Target, the DUF3841 domain-containing protein from Paenibacillus vulneris: MIIIRYWTIQTVEAWNEFSSLGYLIGSSVYAGFKNEYHWMMDQMKKRLVNYSGEYPIWVSLQEFNSLDVSGYVTGKQYVKLELEIDNQDVLVSNFSKWNECVLNNLCFFDSEQEEYIYQFAEDEGLDKEDFKKLTWERIFDPSRFGNSVLQGTTGKVDTDKVKNVEYFVAR

Starting binder, a 67-residue minibinder: MSRFLRRLKEEAREELGDELDEEDEEVLEELDEDDEEEFRRILEGQGFPMPDDIMLRIFVKFVRRKR

The predicted pose of the binder on its target:
């Protein structure tokens, strides 16, 4: 068991609800791209031992400054939560490739491997879209992280794992 | 129309305009405050800072879902 620090932003409304429940849990209300979220949840089921199928709580592996947050509702209050979670319960992925490949259904994960995979699929008479989806799984491969921004997904998180709460107003 | 939504539309056209087709543009013109609220919920569900280039990509996917 290795306890790692992660950070997540939640609305104050969600945090108040979580505090009352005693745990953080993802909601289908925020899953605007259901198919892609369900693909990630299927990966979590395959790769995490303790995952029970909840919608994900998304976390950052790097602390960020609340003053650098963009895209939220200007003037609305949020919380930045610092979480301590067993790393066996967090599925780490390449944030940029999750967005570029999975969410946008674009190219293969790696351009060199894309050419090889297209040629292999053509030679074997296999479905290129199935191979493309298999290559998306490389977003979880630690040997390919390099300097990429990393994200994590986890299931339910007890509130006793919350080690810091910073309220901020989005700019 | 809010400043946020107006800015997103302008930035999408400036940065990703070569990828937008006529159907995308029609959806962009039709977006309203209810659509903006929905997009905001999607961003809030990510739980951490979203770089502008990635947010724009997610916004275009949101537009295409509305086609």
């Amino acid at each position: 068991m290795i306890i790692i620090r992660y950070w997540t932003i939640q609305t104050v409304e969600a945090w108040n609800e979580f505090s009352s429940l005693g745990y953080l849990i993802g909601s289908s209300v925020y899953a605007g791209f259901k198919n892609e979220y369900h693909w990630m949840m299927d990966q979590m089921k395959k790769r995490l031992v303790n995952y029970s199928g909840e919608y994900p709580i998304w976390v950052s592996l790097q602390e960020f400054n609340s003053l650098d947050v963009s895209g939220y509702v200007t003037g609305k209050q949020y919380v930045k939560l610092e979480l301590e979670i067993d790393n066996q319960d967090v599925l780490v992925s390449n944030f940029s490739k999750w967005n570029e490949c999975v969410l946008n259904n674009l190219c293969f994960f790696d351009s060199e491997q894309e050419e090889y995979i297209y040629q292999f699929a053509e030679d074997e008479g296999l479905d290129k879209e199935d191979f493309k989806k298999l290559t998306w799984e490389r977003i979880f491969d630690p040997s390919r992280f390099g300097n990429s921004v990393l994200q994590g997904t986890t299931g339910k998180v007890d509130t006793d794992k919350v080690k810091n709460v910073e309220y901020f107003v989005a700019r | 129309m809010s400043r946020f939504l107006r800015r997103l539309k302008e930035e999408a056209r400036e940065e990703l305009g070569d990828e937008l087709d006529e159907e995308d543009e029609e959806v962009l013109e039709e977006l309203d405050e209810d659509d903006e609220e929905e997009f905001r919920r999607i961003l809030e569900g990510q739980g951490f800072p979203m770089p502008d280039d990635i947010m724009l990509r997610i916004f275009v996917k949101f537009v295409r879902r509305k086609r």

The structures here are modelled, and each change in binding is judged by computation, not measured at the bench.

### E44R and F48Y

What happens when Glu44, in the binder's helix 3, becomes arginine (E44R) and Phe48, in the loop that follows, becomes tyrosine (F48Y)? Predicted affinity decreases, so the starting design remains the parent. In the parent, Glu44 forms a salt bridge with target Lys76 and an H-bond to target Tyr78. Arg44 has neither and instead H-bonds to the backbone of target Gly71. Tyr48 keeps target Phe64 and Phe95 but leaves Trp58, Val59, Ser60 and Gln151. A likely reason is charge: arginine is positive, like the lysine that glutamate pairs with. The two mutations are not separated.

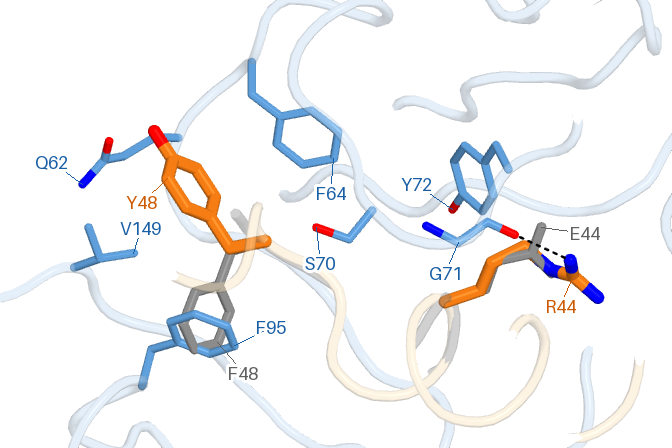
E44R and F48Y near target Gly71, Tyr72 and Phe95, with old side chains in gray, new ones in orange and the target's residues in blue. In every panel, a dashed line is a polar contact in that particular model; the text goes by what most predictions agree on, which may be fewer bonds.

### F48I and R57Q

Suppose the same loop position takes a smaller, non-aromatic side chain, F48I, while R57Q changes helix 4. Does binding suffer? The pair is predicted to improve binding, and this mutant becomes the parent. Ile48 still packs against target Trp58, Val59 and Phe95, but loses Ser60, Phe64 and Gln151, along with its backbone H-bond to Tyr72. Residue 57 sits at the edge, where arginine grazes target Asn104 and glutamine grazes Asn99, Glu100 and Asn104. Fewer contacts at position 48 do not explain a gain, and either mutation could be responsible.

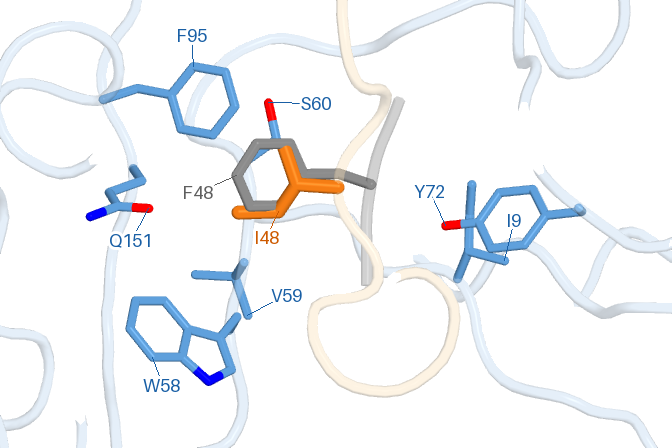
F48I beside target Trp58, Val59, Ser60 and Phe95.

### F4Y and L43I

What do two conservative swaps do near target Gly71: F4Y in helix 1 and L43I in helix 3? Computed binding goes up, and the mutant is carried forward as the new parent. Phe4 packs on Gly71, whereas the Tyr4 side chain H-bonds to that glycine's backbone. Ile43 only grazes Gly71 and Tyr72, where Leu43 packs on Gly71. Nearby, Arg40 gives up its H-bonds to the backbone of Gly71 and Tyr72, while the backbones of binder Gly47 and Ile48 gain H-bonds to Tyr72. Tyrosine's added hydroxyl may help, but the mutations are tested only together.

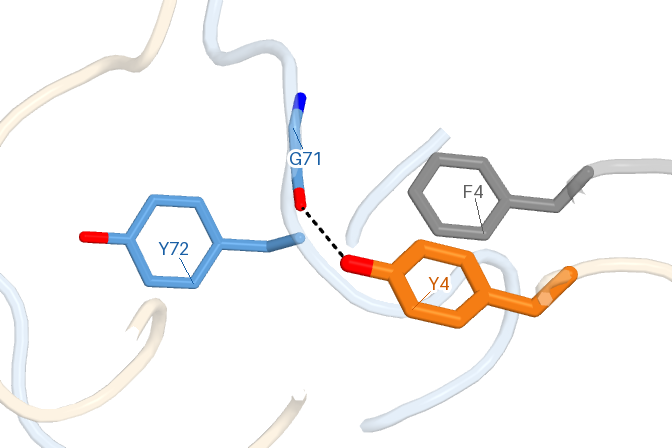
F4Y beside target Gly71 and Tyr72.

### G45W, Q46Y and I48W

Can the end of helix 3 and the loop after it hold three large aromatic residues, G45W, Q46Y and I48W? This mutant is predicted to be severely damaging to binding, and the parent stays. Before the change, Gly45 lightly touches target Tyr30 and Trp58, Gln46 H-bonds to Tyr37, and Ile48 packs on Val59, Ser60 and Phe95. Afterward, the model cannot place the new side chains reliably, so no new contacts can be read. Sheer bulk is the probable problem, above all where glycine had no side chain, though no single mutation can be blamed.

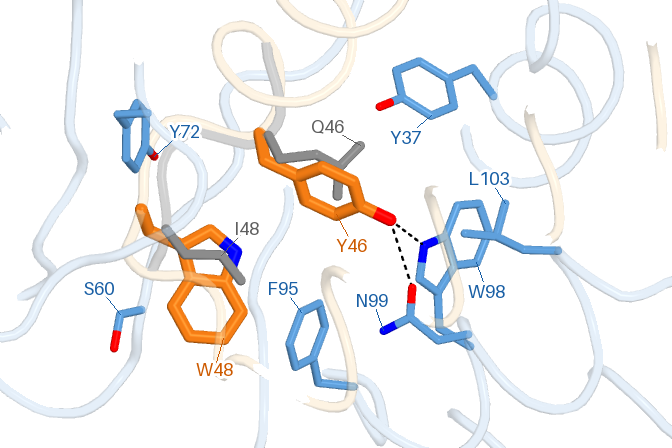
I48W and Q46Y near target Tyr37, Ser60, Phe95 and Trp98.

### E44W, G45I and I48M

What if Glu44 gives way to a large aromatic in E44W, joined by G45I and I48M? Computed binding goes down sharply, leaving the parent unchanged. Trp44 packs on target Gln10, Thr11, Tyr72 and Tyr78, but the salt bridge with Lys76 and the H-bond to Tyr78 are gone. Ile45 packs on Tyr30. Met48 reaches Phe64 and Gln151 while losing Val59 and its backbone H-bond to Tyr72. One plausible reading is that tryptophan's extra surface cannot replace glutamate's negative charge beside a lysine. The other two mutations may contribute.

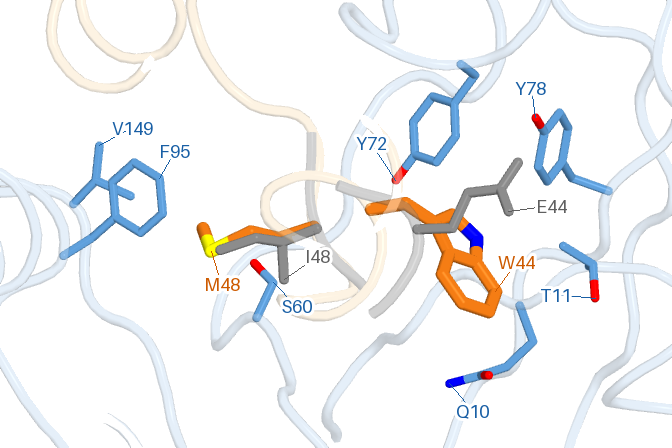
I48M and E44W near target Gln10, Tyr72, Tyr78 and Phe95.

### I42T and E44F

Does phenylalanine do any better at position 44? Here E44F comes with I42T, also in helix 3. Predicted affinity decreases by a large margin, and the parent is kept. Phe44 packs on more of the target than Glu44 does, adding Ile9, Gln10 and Tyr30 to Thr11, Tyr72 and Tyr78. Even so, it has no partner for Lys76 and no H-bond to Tyr78. Thr42 still packs on target Gly32 and Phe33, with a smaller, more polar side chain. The lost charge pair is again a reasonable suspect, though I42T could share the cost.

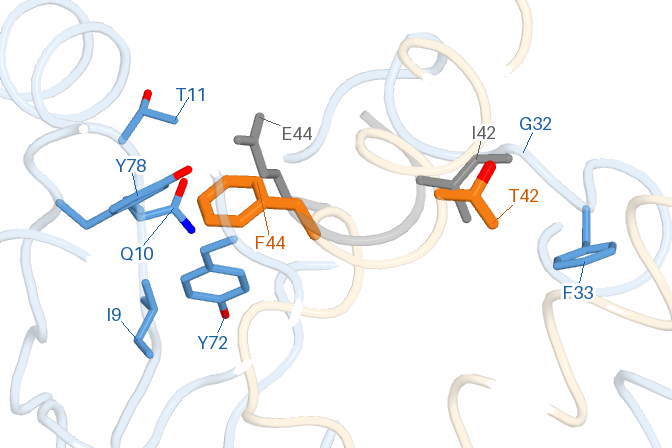
E44F and I42T near target Gln10, Phe33, Tyr72 and Tyr78.

### M55I and I58Y

How does helix 4 respond to M55I and I58Y together? The mutant is predicted to be tolerated, with binding about level, so the parent does not change. Ile55 packs on target Gly71, just as Met55 does. Tyr58 keeps Phe33, adds packing on Leu103 and forms an H-bond to Asn99. Tyrosine offers both an aromatic ring and a polar hydroxyl, which suits this mixed patch, yet the extra contacts bring no clear predicted gain.

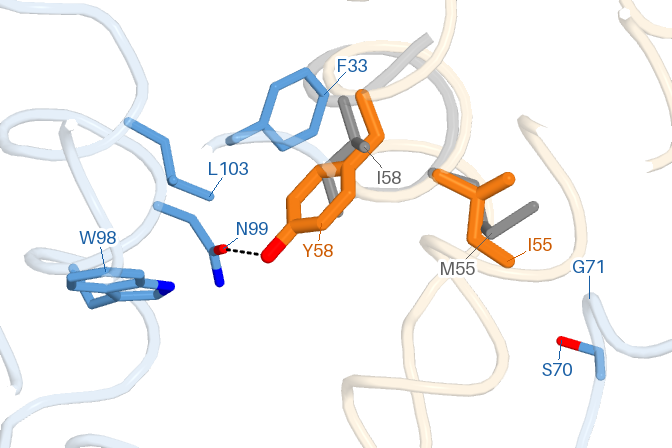
I58Y and M55I near target Phe33, Gly71, Asn99 and Leu103.

### Q46R, M55I and I58Y

What changes when Q46R joins those same two helix 4 mutations? Computed binding goes up, and this mutant becomes the parent. Gln46 H-bonds to target Tyr37; Arg46 instead packs on Trp58 and H-bonds to Gln151. Tyr58 again contacts Phe33, Leu103 and Asn99, while Ile55 now packs on Ser70. Because M55I and I58Y alone leave binding level, the comparison points to Q46R as the source of the gain, at least in their company. Arginine's longer side chain, able both to pack and to H-bond, may be what helps.

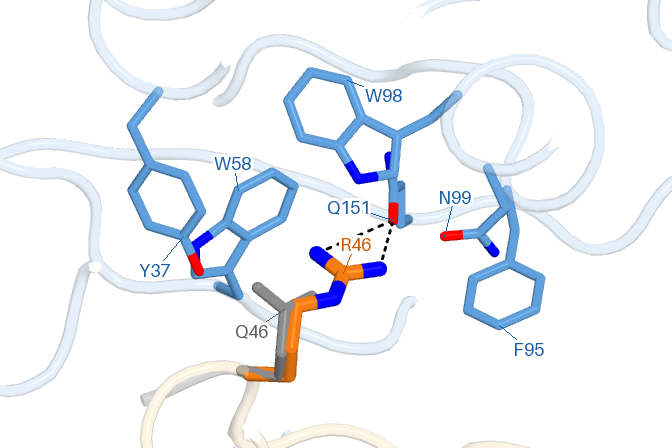
Q46R near target Tyr37, Trp58 and Gln151.

### E10D, V27A and D52L

Is the H-bond from Asp52 to target Ser70 essential? D52L removes it, alongside E10D in helix 1 and V27A in helix 2. The mutant is predicted to be tolerated: binding is about the same, and the parent holds. Asp52 starts helix 4, and Leu52 has no steady contact with the target. Residues 10 and 27 have none before or after. Arg40 also loses its H-bonds to the backbone of Gly71 and Tyr72, while Tyr4 regains one to Gly71. That exchange may soften the loss.

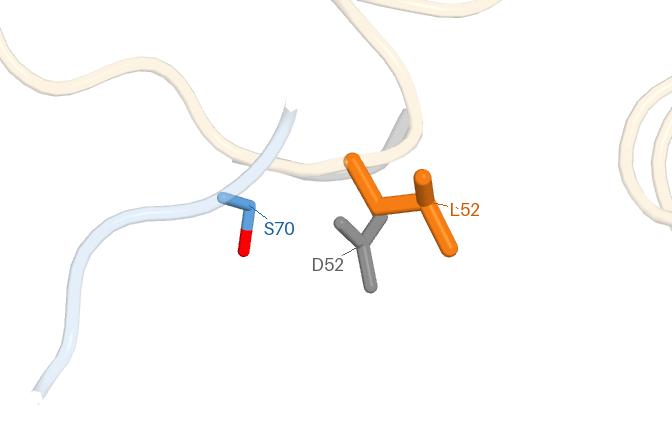
D52L beside target Ser70.

### L28E and R40Q

What follows from L28E in helix 2 and R40Q in helix 3? Together they are predicted to impair binding, so the parent remains. Arg40 H-bonds to the backbone of target Gly71 and Tyr72 and packs on Val73; Gln40 keeps only the packing. Residue 28 touches nothing on the target in either form. Swapping a greasy leucine for a charged glutamate might unsettle the binder itself, but the contacts cannot show this, and the pair leaves the blame open.

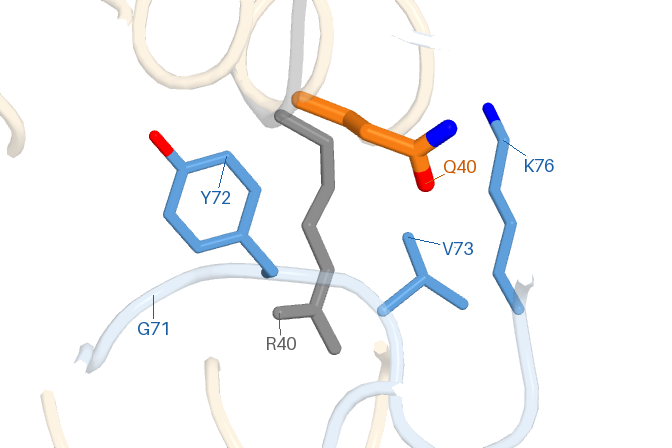
R40Q near target Gly71, Tyr72, Val73 and Lys76.

### D52L and V60R

Does D52L behave the same way with a different partner, V60R in helix 4? Predicted affinity holds steady, and the parent is retained. Once more the H-bond to target Ser70 disappears and Leu52 finds no steady contact. Residue 60 has no steady target contact as valine or as arginine. Tyr4 again picks up an H-bond to the backbone of Gly71 as Arg40 loses its own. With two different sets of companions giving level results, the Asp52 H-bond looks dispensable.

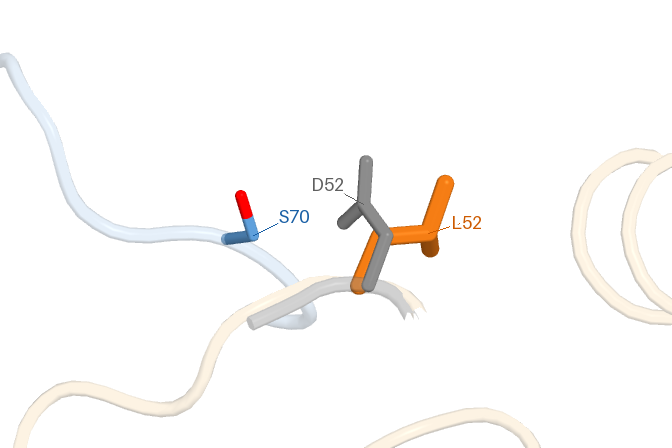
D52L beside target Ser70, in the mutant that also carries V60R.

### R40I and G47I

Can the loop glycine at 47 accept a branched side chain, G47I, while R40I changes helix 3? The combination is predicted to be highly damaging, and the parent stands. Gly47 makes backbone H-bonds to target Thr8 and Ile9. Ile47 keeps the one with Ile9, loses the one to Thr8, and packs on Thr8, Ile9, Ile57 and Trp58. Ile40 retains Val73 but not the H-bonds to Gly71 and Tyr72. Added bulk where glycine has no side chain is a likely cause, though R40I is not ruled out.

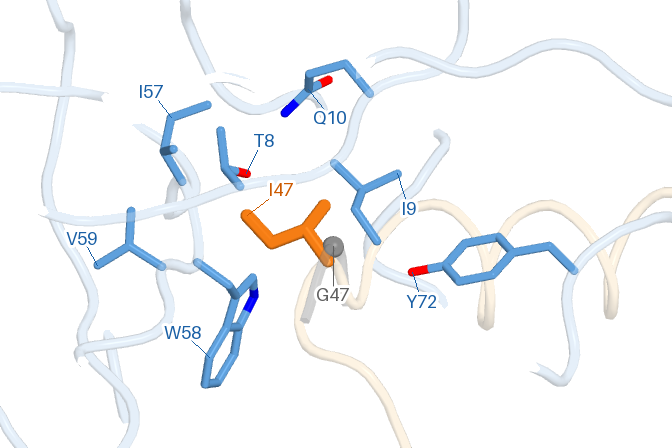
G47I near target Thr8, Ile9, Ile57 and Trp58.

### I43M, E44G and I54N

What is left if position 44 loses its side chain altogether? E44G is combined with I43M and, in helix 4, I54N. Computed binding drops steeply, so the parent is not replaced. Gly44 merely brushes target Ile9 and Tyr72, with no salt bridge to Lys76 and no H-bond to Tyr78. Met43 has only a light touch on Gly71, and Asn54 keeps Phe95 but loses Asn99. Glycine cannot supply the missing charge, which probably matters, but three mutations share this result.

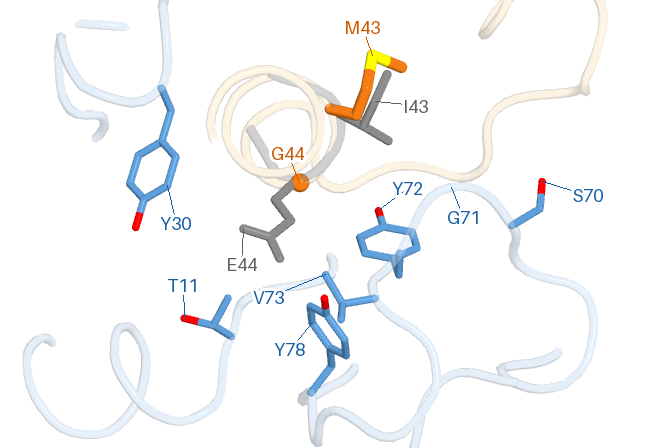
E44G and I43M near target Tyr30, Gly71, Tyr72 and Tyr78.

### L20A, R40Q and R65S

How much do two arginines at the rim contribute? R40Q and R65S remove them, and L20A changes a loop. The mutant is predicted to be tolerated, with no clear shift, and the parent continues. Gln40 again keeps target Val73 without the backbone H-bonds. Ser65 loses both its packing on Phe33 and the salt bridge with Glu36. Residue 20 has no steady target contact. Binder Lys61 also pairs with Glu36, which may cover for the missing arginine.

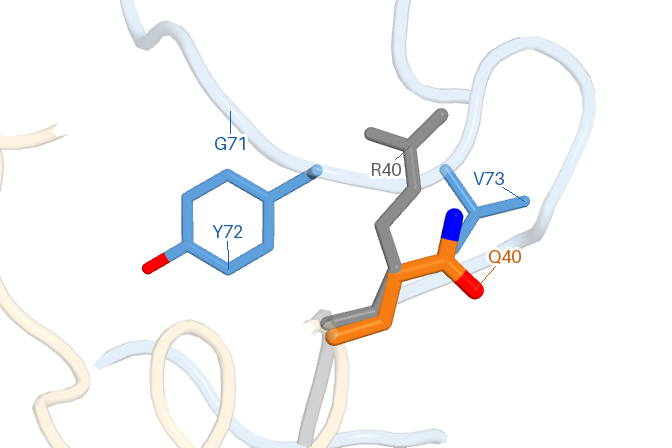
R40Q near target Gly71, Tyr72 and Val73, in the mutant that also carries R65S.

### I42V and Y58K

What if Tyr58 becomes a lysine, Y58K, while I42V trims helix 3? Predicted affinity decreases, and the parent stays in place. Lys58 still packs on target Phe33 and H-bonds to Asn99, but it no longer reaches Leu103. Val42 keeps Phe33 and loses Gly32. Lysine lacks tyrosine's aromatic ring, a plausible handicap next to Phe33 and Leu103, although the smaller valine may matter too.

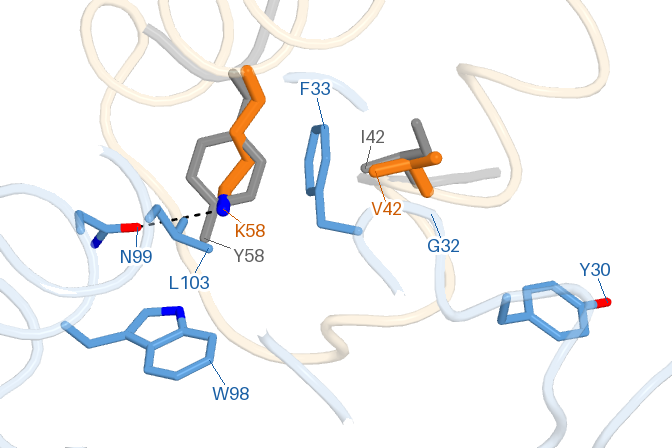
Y58K and I42V near target Gly32, Phe33, Asn99 and Leu103.

### D34E and R40Q

Does R40Q cost anything beside the mild, charge-keeping D34E? Binding is predicted to stay about level, and the parent is unchanged. Gln40 packs on target Val73 and lacks the H-bonds to Gly71 and Tyr72, as before. Residue 34, in helix 3, has no steady target contact. Since R40Q is tolerated here and alongside L20A and R65S, suspicion for the earlier loss with L28E shifts toward L28E.

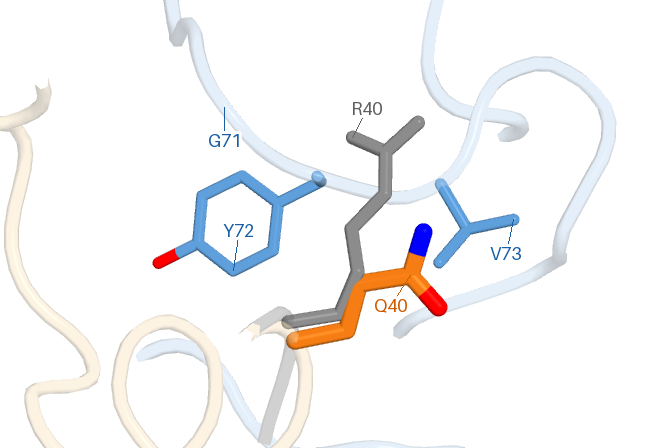
R40Q near target Gly71, Tyr72 and Val73, in the mutant that also carries D34E.

### What this target wants

The best design is the mutant that brought in Q46R, M55I and I58Y, on top of F4Y, L43I, F48I and R57Q. Its predicted binding is far better than that of the starting design.

Final design: MSRYLRRLKEEAREELGDELDEEDEEVLEELDEDDEEEFRRIIEGRGIPMPDDIILQYFVKFVRRKR

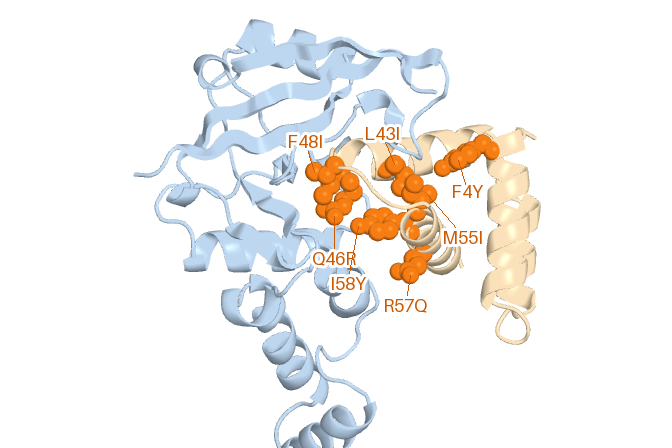
The whole final complex, with the target in pale blue, the binder in pale orange and the side chains that differ from the start as orange spheres.

The predictions favor a binder that sets helix 3, the loop after it and helix 4 against the target. Position 44 wants a negative charge facing target Lys76 and Tyr78: arginine, tryptophan, phenylalanine and glycine all appear in losing mutants, though never alone. Position 46 favors arginine, which reaches Trp58 and Gln151, and this is the best-isolated gain.

Position 48 seems to suit isoleucine against Trp58, Val59 and Phe95; tyrosine, tryptophan and methionine all come with losses, in mixed company. Glycines 45 and 47 are best left small, since every mutant that fills either one falls far behind. Position 58 suits tyrosine, near Phe33, Asn99 and Leu103, better than lysine, with the caveat that I42V came along. Isoleucine at 42 and 54 is the safer choice, though neither position is tested alone.

Some contacts look optional. Arg40 can become glutamine, Asp52 can become leucine, and Arg65 can become serine at little predicted cost. Avoid trading the charge at 44 for greasy surface, crowding the glycines, or assuming that more contacts mean stronger predicted binding.